Side-chain changes in an antibody Fv against an archaeal LysR family regulator

The starting design was an antibody Fv: VH: QVQLVQSGAEVKKPGASVKVSCKASGYSFSIHFLTWVRQAPGQGLEWMGWIEAYDGEINYAQRLQGRVTMTTDTSTSTAYMELRSLRSDDTAVYYCARRHVRGGGGRGTEKPPWGQGTLVTVSS VL: DIQMTQSPSSLSASVGDRVTITCRASQSNGYFLNWYQQKPGKAPKLLISARNTRQSGVPSRFSGSGSGTDFTLTISSLQPDDFATYYCQQSTISTATFGQGTKLEIK

Its target was a LysR family transcriptional regulator from Archaea, possibly a single domain of it: MKLKPKFKLWLEMDGKPIIGEGKADLLMEIYETGSLSAAARNLNISYRHAHEMVSELNERCGMEIIATEVGGASGGGTRLTKKGRKLVESYLAMKDGLENWLESQTI

Folding the sequences together gives this model.
């Protein structure tokens, strides 16, 4: 029998869940595509669900993690704010550290 | 369709500066990052840094700190990379590209091509 | 910054061969490992992102694998169009680092 350990990681603030793997994946897709609808499509979730995830994230953080830009000469779309980029990078760094530790523990 | 068109080749003397432009079209320039990569003749790719078009936030490769400046002009959808105090080992093709980290957009989404490259030659 | 070491530096192979190129990171920064293909006089082309995700239009004979600090690009049955230089890149939101490249030549 070969067992591989797994984990679930999320970050909390004031006892409230803020970001786990699902929201981190969404933030990364927004970063890459600049579009909430494209991000939702790539993750195979509904636009409504993606929108709810973004709204919840902004609300629980009490700040803009994701912002929408109205079109102009350079165009519009959806972007991560500076705080949003920092948040997702912190999550991914912590996840990576845990994965590396787990690999050292596997038989 | 996304396009990145760079300025033409340049010949410079040691100690001079060079500023390469990269004009973007076909996407929302202000909400994306641009990255700069260079490649000396016969050598590998060297990441130089990125700039966020919206705020002008930057992150430079440590090796280039103090010599490089990246800027954008959102009214023309153009990014600029300036390298100062040129040395002969700065001779390279300089590329701009839309930044990606994990290749977002999933399967079936083509990534935009890089800019065509700009040869900068530094010689006496 | 992370150092990325590719192996081998160059490789001669025949059409139909199975080719393996490896990439080692100096530490696990762990977010994403990408593979690029570059032909002379052309800009690099992204082949594989996030360790093992083929980009659109990339033939199924290309595959990526690995974790932690050790990663592999495999070409299962080499074709004439595959002779090029291949680069790994470790990428985070903040930084990126390329390996030194592997030149694949026809024999």
């Amino acid at each position: 029998m070969k067992l591989k350990p797994k984990f679930k990681l999320w970050l909390e603030m004031d006892g409230k869940p803020i970001i786990g793997e699902g929201k981190a994946d969404l933030l990364m897709e927004i970063y890459e595509t600049g579009s909430l609808s494209a991000a939702a499509r790539n993750l195979n979730i509904s636009y409504r669900h993606a929108h709810e995830m973004v709204s919840e994230l902004n609300e629980r953080c009490g700040m803009e993690i994701i912002a929408t830009e109205v079109g102009g000469a350079s165009g519009g779309g959806t972007r991560l704010t500076k705080k949003g980029r920092k948040l997702v990078e912190s999550y991914l760094a912590m996840k990576d550290g845990l994965e590396n530790w787990l690999e050292s523990q596997t038989i | 369709q996304v396009q990145l068109v760079q300025s033409g080749a340049e010949v410079k003397k040691p100690g001079a500066s060079v500023k390469v432009s990269c004009k973007a079209s076909g996407y929302s320039f202000s909400i994306h990052f641009l990255t700069w990569v260079r490649q000396a003749p016969g050598q590998g790719l060297e990441w130089m840094g990125w700039i966020e078009a919206y705020d002008g936030e930057i992150n430079y490769a440590q090796r280039l700190q103090g010599r490089v400046t990246m800027t954008t002009d959102t009214s023309t959808s153009t990014a600029y990379m300036e390298l100062r105090s040129l040395r002969s080992d700065d001779t390279a093709v300089y590329y701009c590209a839309r930044r990606h980290v994990r290749g977002g957009g999933g399967r079936g989404t083509e990534k935009p091509p890089w800019g065509q490259g700009t040869l900068v030659t530094v010689s006496s | 910054d992370i150092q990325m070491t590719q192996s081998p530096s160059s490789l001669s192979a025949s059409v139909g061969d199975r080719v393996t190129i490896t990439c080692r990171a100096s530490q696990s920064n762990g977010y994403f490992l990408n593979w690029y293909q570059q032909k002379p006089g052309k800009a690099p082309k992204l082949l594989i992102s996030a360790r093992n995700t083929r980009q659109s239009g990339v033939p199924s004979r290309f595959s990526g694998s690995g974790s932690g600090t050790d990663f592999t690009l495999t070409i299962s049955s080499l074709q004439p169009d595959d002779f090029a230089t291949y680069y790994c890149q470790q990428s985070t939101i903040s930084t990126a680092t390329f390996g030194q490249g592997t030149k694949l030549e026809i024999k």

All structures and outcomes here were computed rather than measured, with each effect derived by comparing predicted interfaces. Numbering is sequential along each chain, and binder residues are marked heavy or light.

As modelled, CDR-H1 lay along the target's S74–G76 loop and reached target Y31 and R85 through heavy F33. CDR-H2 faced a basic patch made of target R79, K82 and R85. CDR-H3 set heavy V101 against target M28 and Y31, and paired heavy R102 with target D25 and E29. The light chain followed the helical stretch carrying target E89, L92, D96 and N100. Each variant was built on the best design so far, the incumbent, and compared with it.

1. With heavy S28T, the complex was predicted to form about as readily as before. Threonine kept serine's hydroxyl, and this CDR-H1 residue still lay against target G75 and G76 and hydrogen bonded to the G76 backbone. Heavy F29 and S30 lost their hydrogen bonds to that loop, while heavy T109 gained one to target N42. The change was not kept.

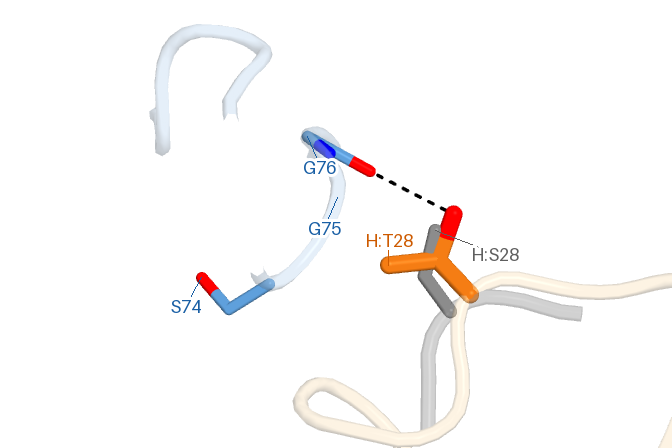
Heavy S28T beside target S74, G75 and G76, with the old side chain gray, the new one orange and target residues blue. Dashes in these pictures mark polar contacts in a single prediction; the text follows the consensus of the predictions, so the two can differ.

2. When the binder took on heavy G106F, its predicted engagement was preserved. The CDR-H3 glycine had only grazed target N42, whereas phenylalanine rested on target L43, and heavy R99 gained a hydrogen bond to target Y31. The added hydrophobic contact brought no clear advantage, so glycine stayed.

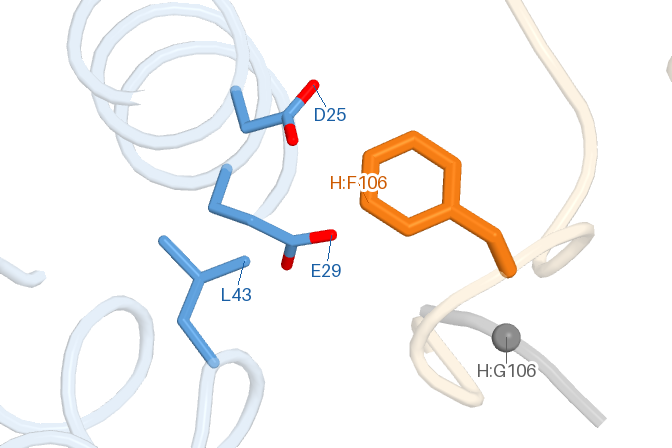
Heavy G106F near target D25, E29 and L43, with the old binder laid onto the new pose.

3. Once light S94T was made, the binder was expected to grip about as tightly as the incumbent. The CDR-L3 serine had hydrogen bonded to target E89, which threonine hardly reached. A new hydrogen bond from heavy R107 to target N44 may have offset the loss. Serine was retained.

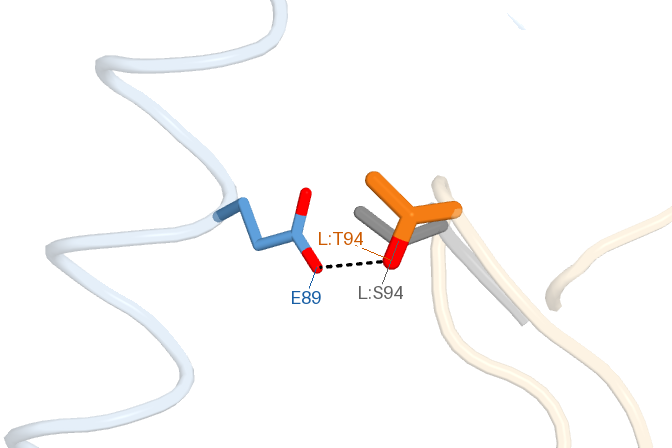
Light S94T beside target E89.

4. Under heavy Y54D, predicted affinity moved sharply downward. The CDR-H2 tyrosine had lain across target E69 and R79. The variant could not be placed reliably, so the reason is an inference: aspartate removed a broad ring surface and probably brought a negative charge close to E69.

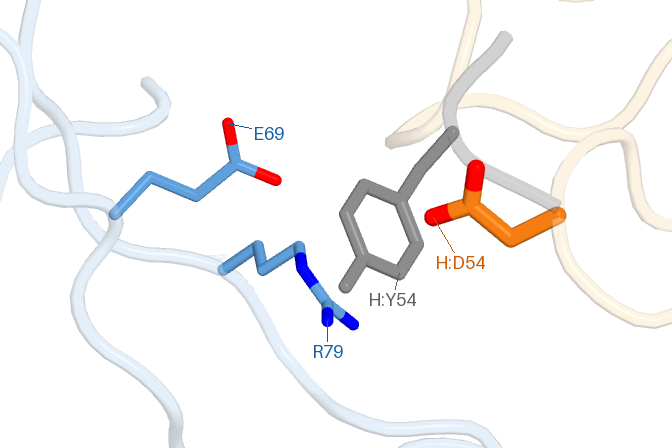
Heavy Y54D with target E69 and R79.

5. The light N29H mutant was predicted to bind much as the incumbent did. Asparagine in CDR-L1 had only brushed target D96, and histidine hydrogen bonded to it through its own backbone. Such a bond does not use the imidazole, which may be why the new side chain added little. It was not carried forward.

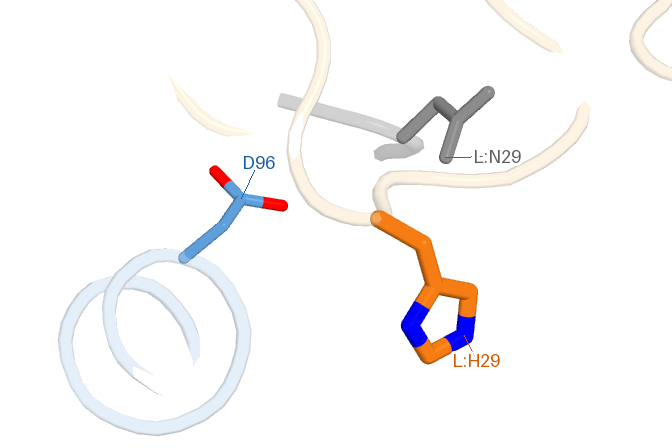
Light N29H beside target D96.

6. With heavy E57Q, the complex was predicted to form far less readily. The CDR-H2 glutamate had leaned on target K82 and formed a salt bridge with target R85, and the variant gave no dependable pose. Glutamine is nearly the same shape but neutral, which points to charge as what mattered at this basic patch.

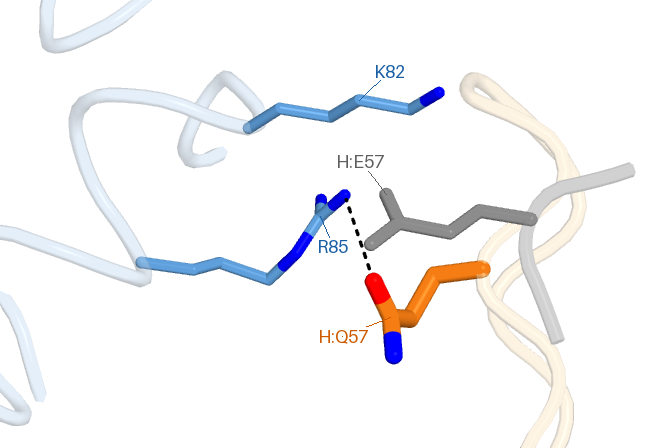
Heavy E57Q with target K82 and R85.

7. When the binder took on heavy E57Y, its modelled engagement was severely impaired. Its placement was again too uncertain for contacts to be read. Tyrosine can stack against lysine or arginine, but that evidently did not substitute for a carboxylate beside target K82 and R85. Glutamate stayed.

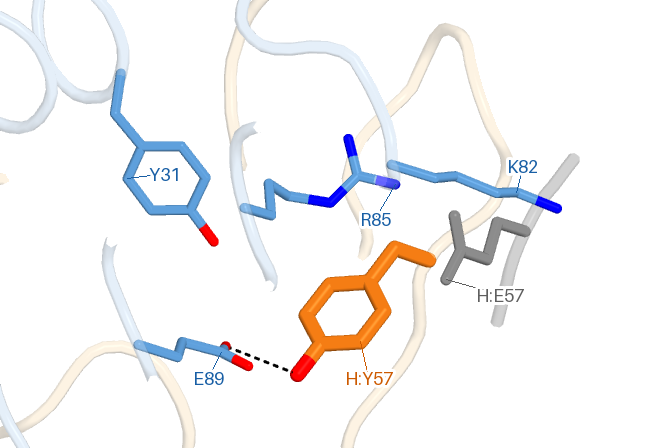
Heavy E57Y among target Y31, K82, R85 and E89.

8. Once light S28K was made, the binder was expected to grip far more loosely than the incumbent. The CDR-L1 serine had hydrogen bonded to target D96 and N100. Lysine might seem a natural partner for this acidic surface, yet no trustworthy pose emerged. Plausibly its long side chain could not reproduce the close bonds of a small hydroxyl.

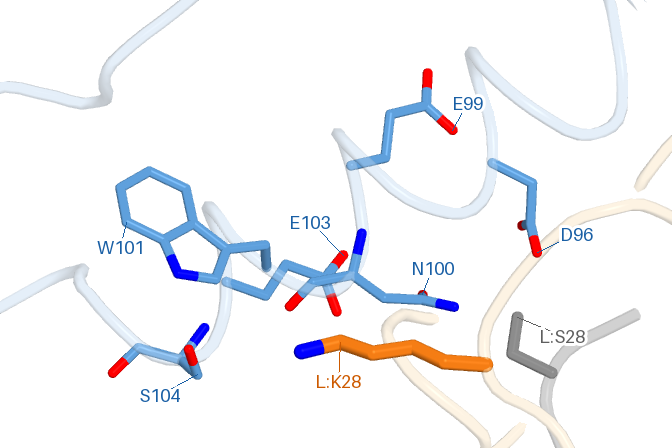
Light S28K laid onto the earlier design's pose, near target D96, E99, N100, W101, E103 and S104.

9. Under heavy I31V, predicted affinity moved upward. The CDR-H1 isoleucine had nestled among target G34, E69, G76, G77 and R79, and valine traded G76 for T78 while keeping the rest. Heavy H32 gained a hydrogen bond to the backbone of target T33, and the light S94 backbone gained one to target E89. Being one carbon smaller with the same branching may have let the loop settle more closely. This variant became the incumbent.

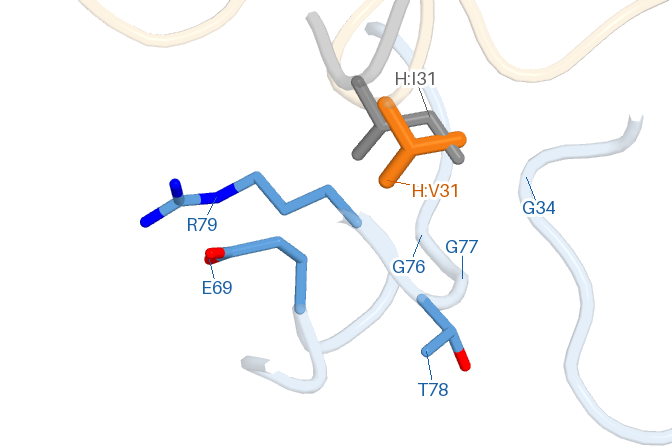
Heavy I31V among target G34, E69, G76, G77, T78 and R79.

10. The heavy V101D mutant was predicted to bind less avidly than the incumbent. The CDR-H3 valine had covered target M28 and Y31, with its backbone hydrogen bonded to target E32. Aspartate touched and hydrogen bonded to Y31 but gave up M28 and E32, probably because a carboxylate suits a hydrophobic patch flanked by acids poorly. Light S28 and S94 lost hydrogen bonds to target D96 and E89, respectively, and gains such as a salt bridge from light R51 to D96 did not compensate.

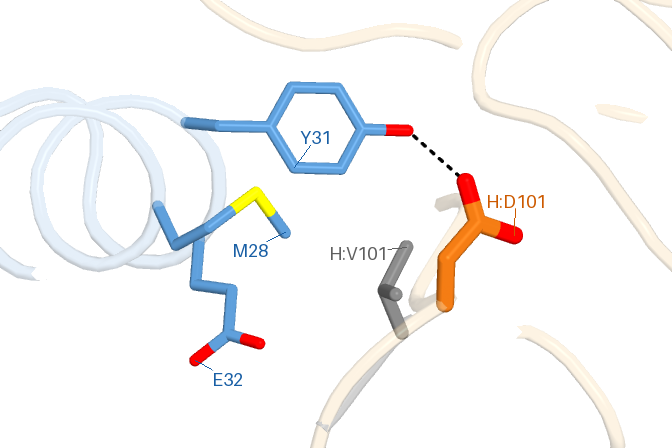
Heavy V101D with target M28, Y31 and E32.

11. With heavy F33L, the complex was predicted to form less readily. Phenylalanine had pressed against target Y31 and R85, which leucine scarcely reached, suggesting that the site needed the ring's length and flat face. The hydrogen bonds that had arrived with heavy I31V also disappeared, although heavy R107 now touched target N42 and light Y31 touched target L92.

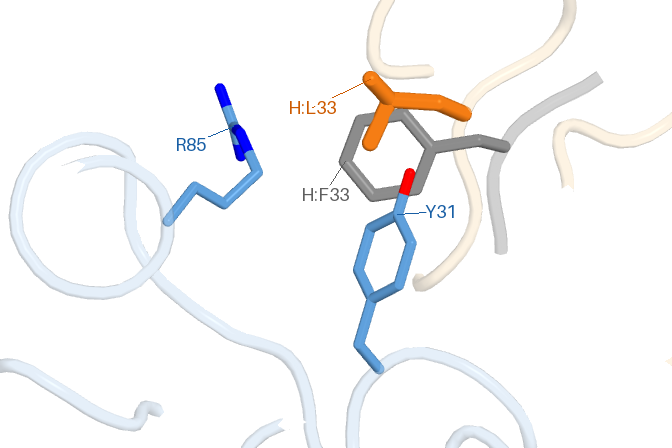
Heavy F33L with target Y31 and R85.

12. When the binder took on light F32I, its predicted engagement was greatly impaired. The CDR-L1 phenylalanine had rested on target L92, while isoleucine made no lasting contact with the target. The shorter, branched side chain apparently could not span the gap. Heavy R102 also lost its salt bridge to target D25, so the disturbance extended beyond the light chain.

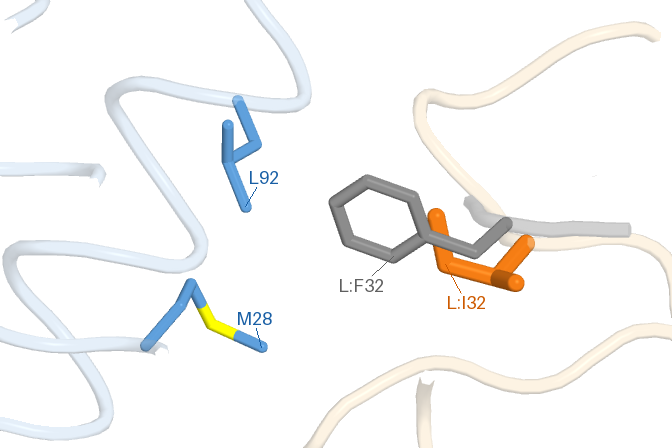
Light F32I with target M28 and L92.

13. Once light S94Y was made, the binder was expected to grip more loosely than the incumbent. Serine had been hydrogen bonding to target E89 through both side chain and backbone, whereas tyrosine merely lay against it. Heavy H100 and light G30 lost hydrogen bonds to target E32 and D96, respectively. New light chain contacts with target M28, L92 and D96 suggested that the bulky ring had shifted the fit, without repaying those losses.

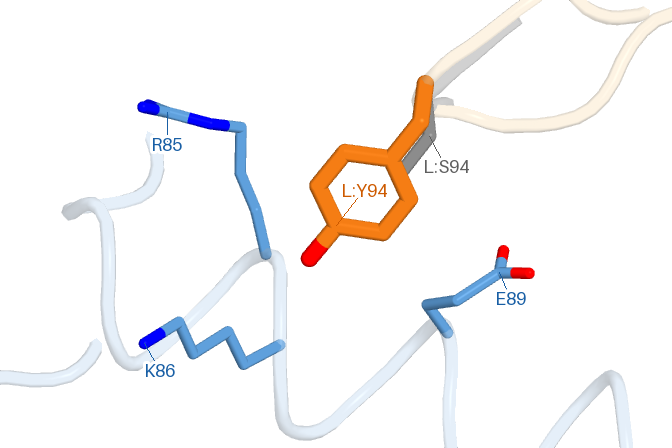
Light S94Y near target R85, K86 and E89.

14. Under heavy E52Y, computed affinity moved upward. In the incumbent, this CDR-H2 glutamate had formed salt bridges with target R79 and R85. Tyrosine gave those up and lay against R79, while heavy Y54 gained a hydrogen bond to the same arginine and heavy V31 lost touch with target T78. An aromatic face may have suited R79 better, with heavy E57 still supplying a charge for R85. The change joined heavy I31V in the incumbent.

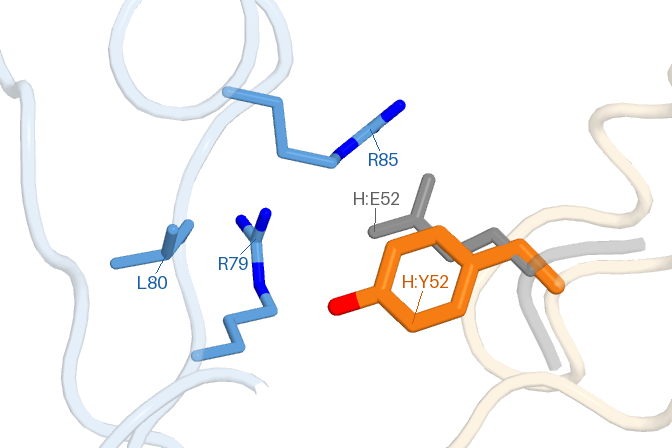
Heavy E52Y with target R79, L80 and R85.

15. The light I93L mutant was predicted to bind about as well as the incumbent. Leucine kept this CDR-L3 position's contacts with target M28, Y31 and R85 and added E89, while light T92 lost its hydrogen bond to E89. The site seemed to accept either hydrophobic isomer, and isoleucine stayed.

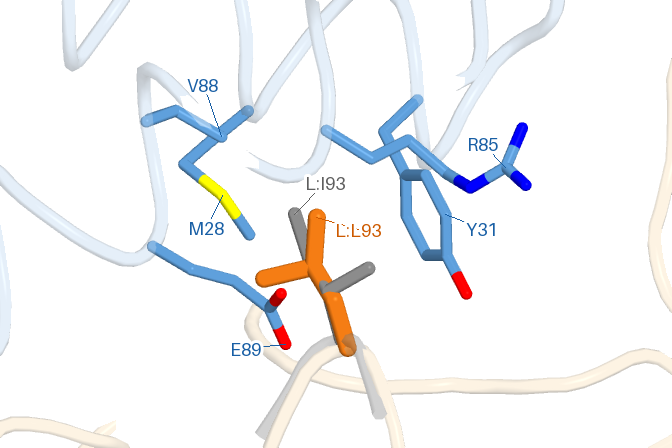
Light I93L among target M28, Y31, R85, V88 and E89.

16. With heavy F33K, the complex was predicted to form far less readily. Lysine hydrogen bonded to target Y31 but lost the ring's packing against Y31 and R85, and heavy V31 came away from target E69. New light chain contacts with target E89, L92 and D96 did not rescue it. As with leucine, the missing ring was the likely cause, perhaps compounded by a positive charge near R85.

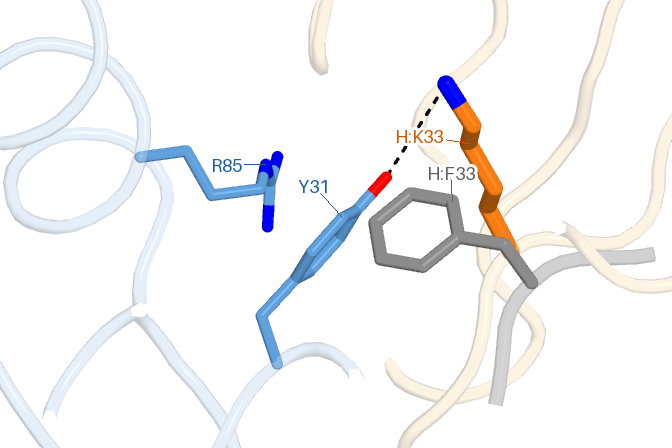
Heavy F33K with target Y31 and R85.

17. When the binder took on heavy H100Q, its modelled engagement was preserved. Both histidine and glutamine at this CDR-H3 position made only glancing contact with target E32, so exchanging one polar side chain for another probably put little at stake. The incumbent stood.

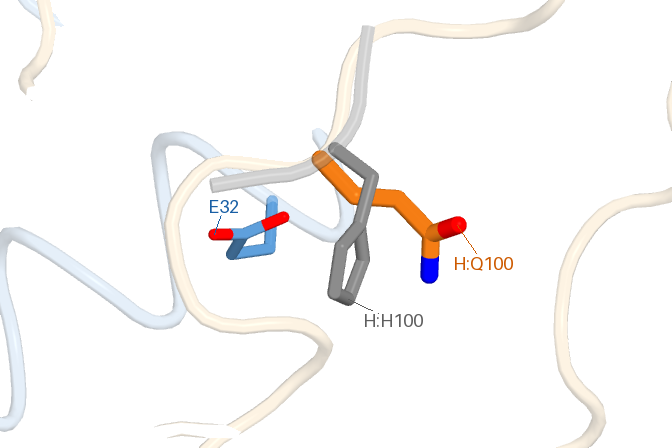
Heavy H100Q beside target E32.

18. Once heavy E57D was made, the binder was expected to grip about as tightly as the incumbent. The shorter aspartate lost glutamate's packing against target K82 but kept the salt bridges to K82 and R85. Alongside the glutamine and tyrosine variants, tested on an earlier background, this suggested that charge mattered more than length. Glutamate was retained.

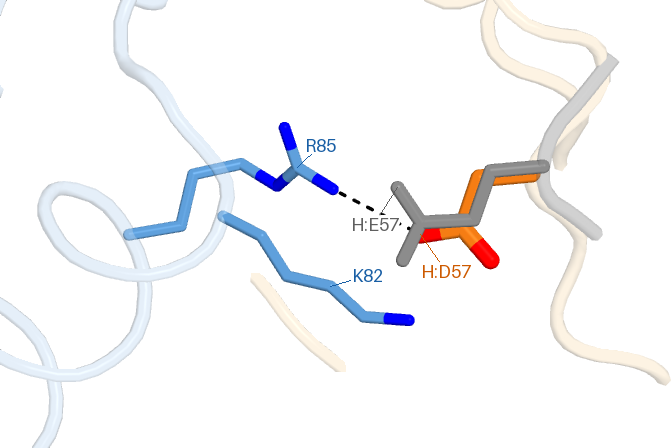
Heavy E57D with target K82 and R85.

The best design overall carried heavy I31V/E52Y and was predicted to bind far better than the start, with moderate confidence in its modelled interface.

Its sequence was: VH: QVQLVQSGAEVKKPGASVKVSCKASGYSFSVHFLTWVRQAPGQGLEWMGWIYAYDGEINYAQRLQGRVTMTTDTSTSTAYMELRSLRSDDTAVYYCARRHVRGGGGRGTEKPPWGQGTLVTVSS VL: DIQMTQSPSSLSASVGDRVTITCRASQSNGYFLNWYQQKPGKAPKLLISARNTRQSGVPSRFSGSGSGTDFTLTISSLQPDDFATYYCQQSTISTATFGQGTKLEIK

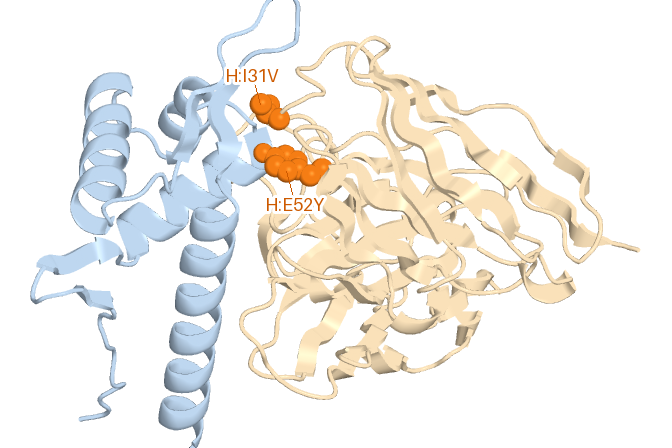
The whole final complex, with the target pale blue, the binder pale orange and the heavy I31V/E52Y side chains as orange spheres.

For this target, the predictions favored a mix of aromatic and acidic side chains at the basic patch: tyrosines at heavy 52 and 54 against target R79, and glutamate or aspartate at heavy 57 for target K82 and R85. Salt bridges were not equally valuable, since the acid at heavy 52 was profitably replaced, whereas both neutral replacements at heavy 57 fared badly. Nearby, a compact valine suited heavy 31 better than isoleucine.

Around target M28, Y31 and L92, they favored hydrophobic cover: phenylalanine at heavy 33 and light 32, valine at heavy 101, and isoleucine or leucine at light 93. Small hydroxyl side chains suited the polar helical face, with serine at light 28 for target D96 and N100, and serine at light 94 for target E89, where threonine was tolerated. Heavy R102 paired with target D25 and E29, though it was never varied.

The predictions argued against replacing the rings at heavy 33, heavy 54 or light 32, putting charge on the hydrophobic patch, neutralizing heavy 57, or installing long or bulky residues at light 28 and 94. New contacts alone were a poor guide, because several variants gained them while losing the close fit the models preferred.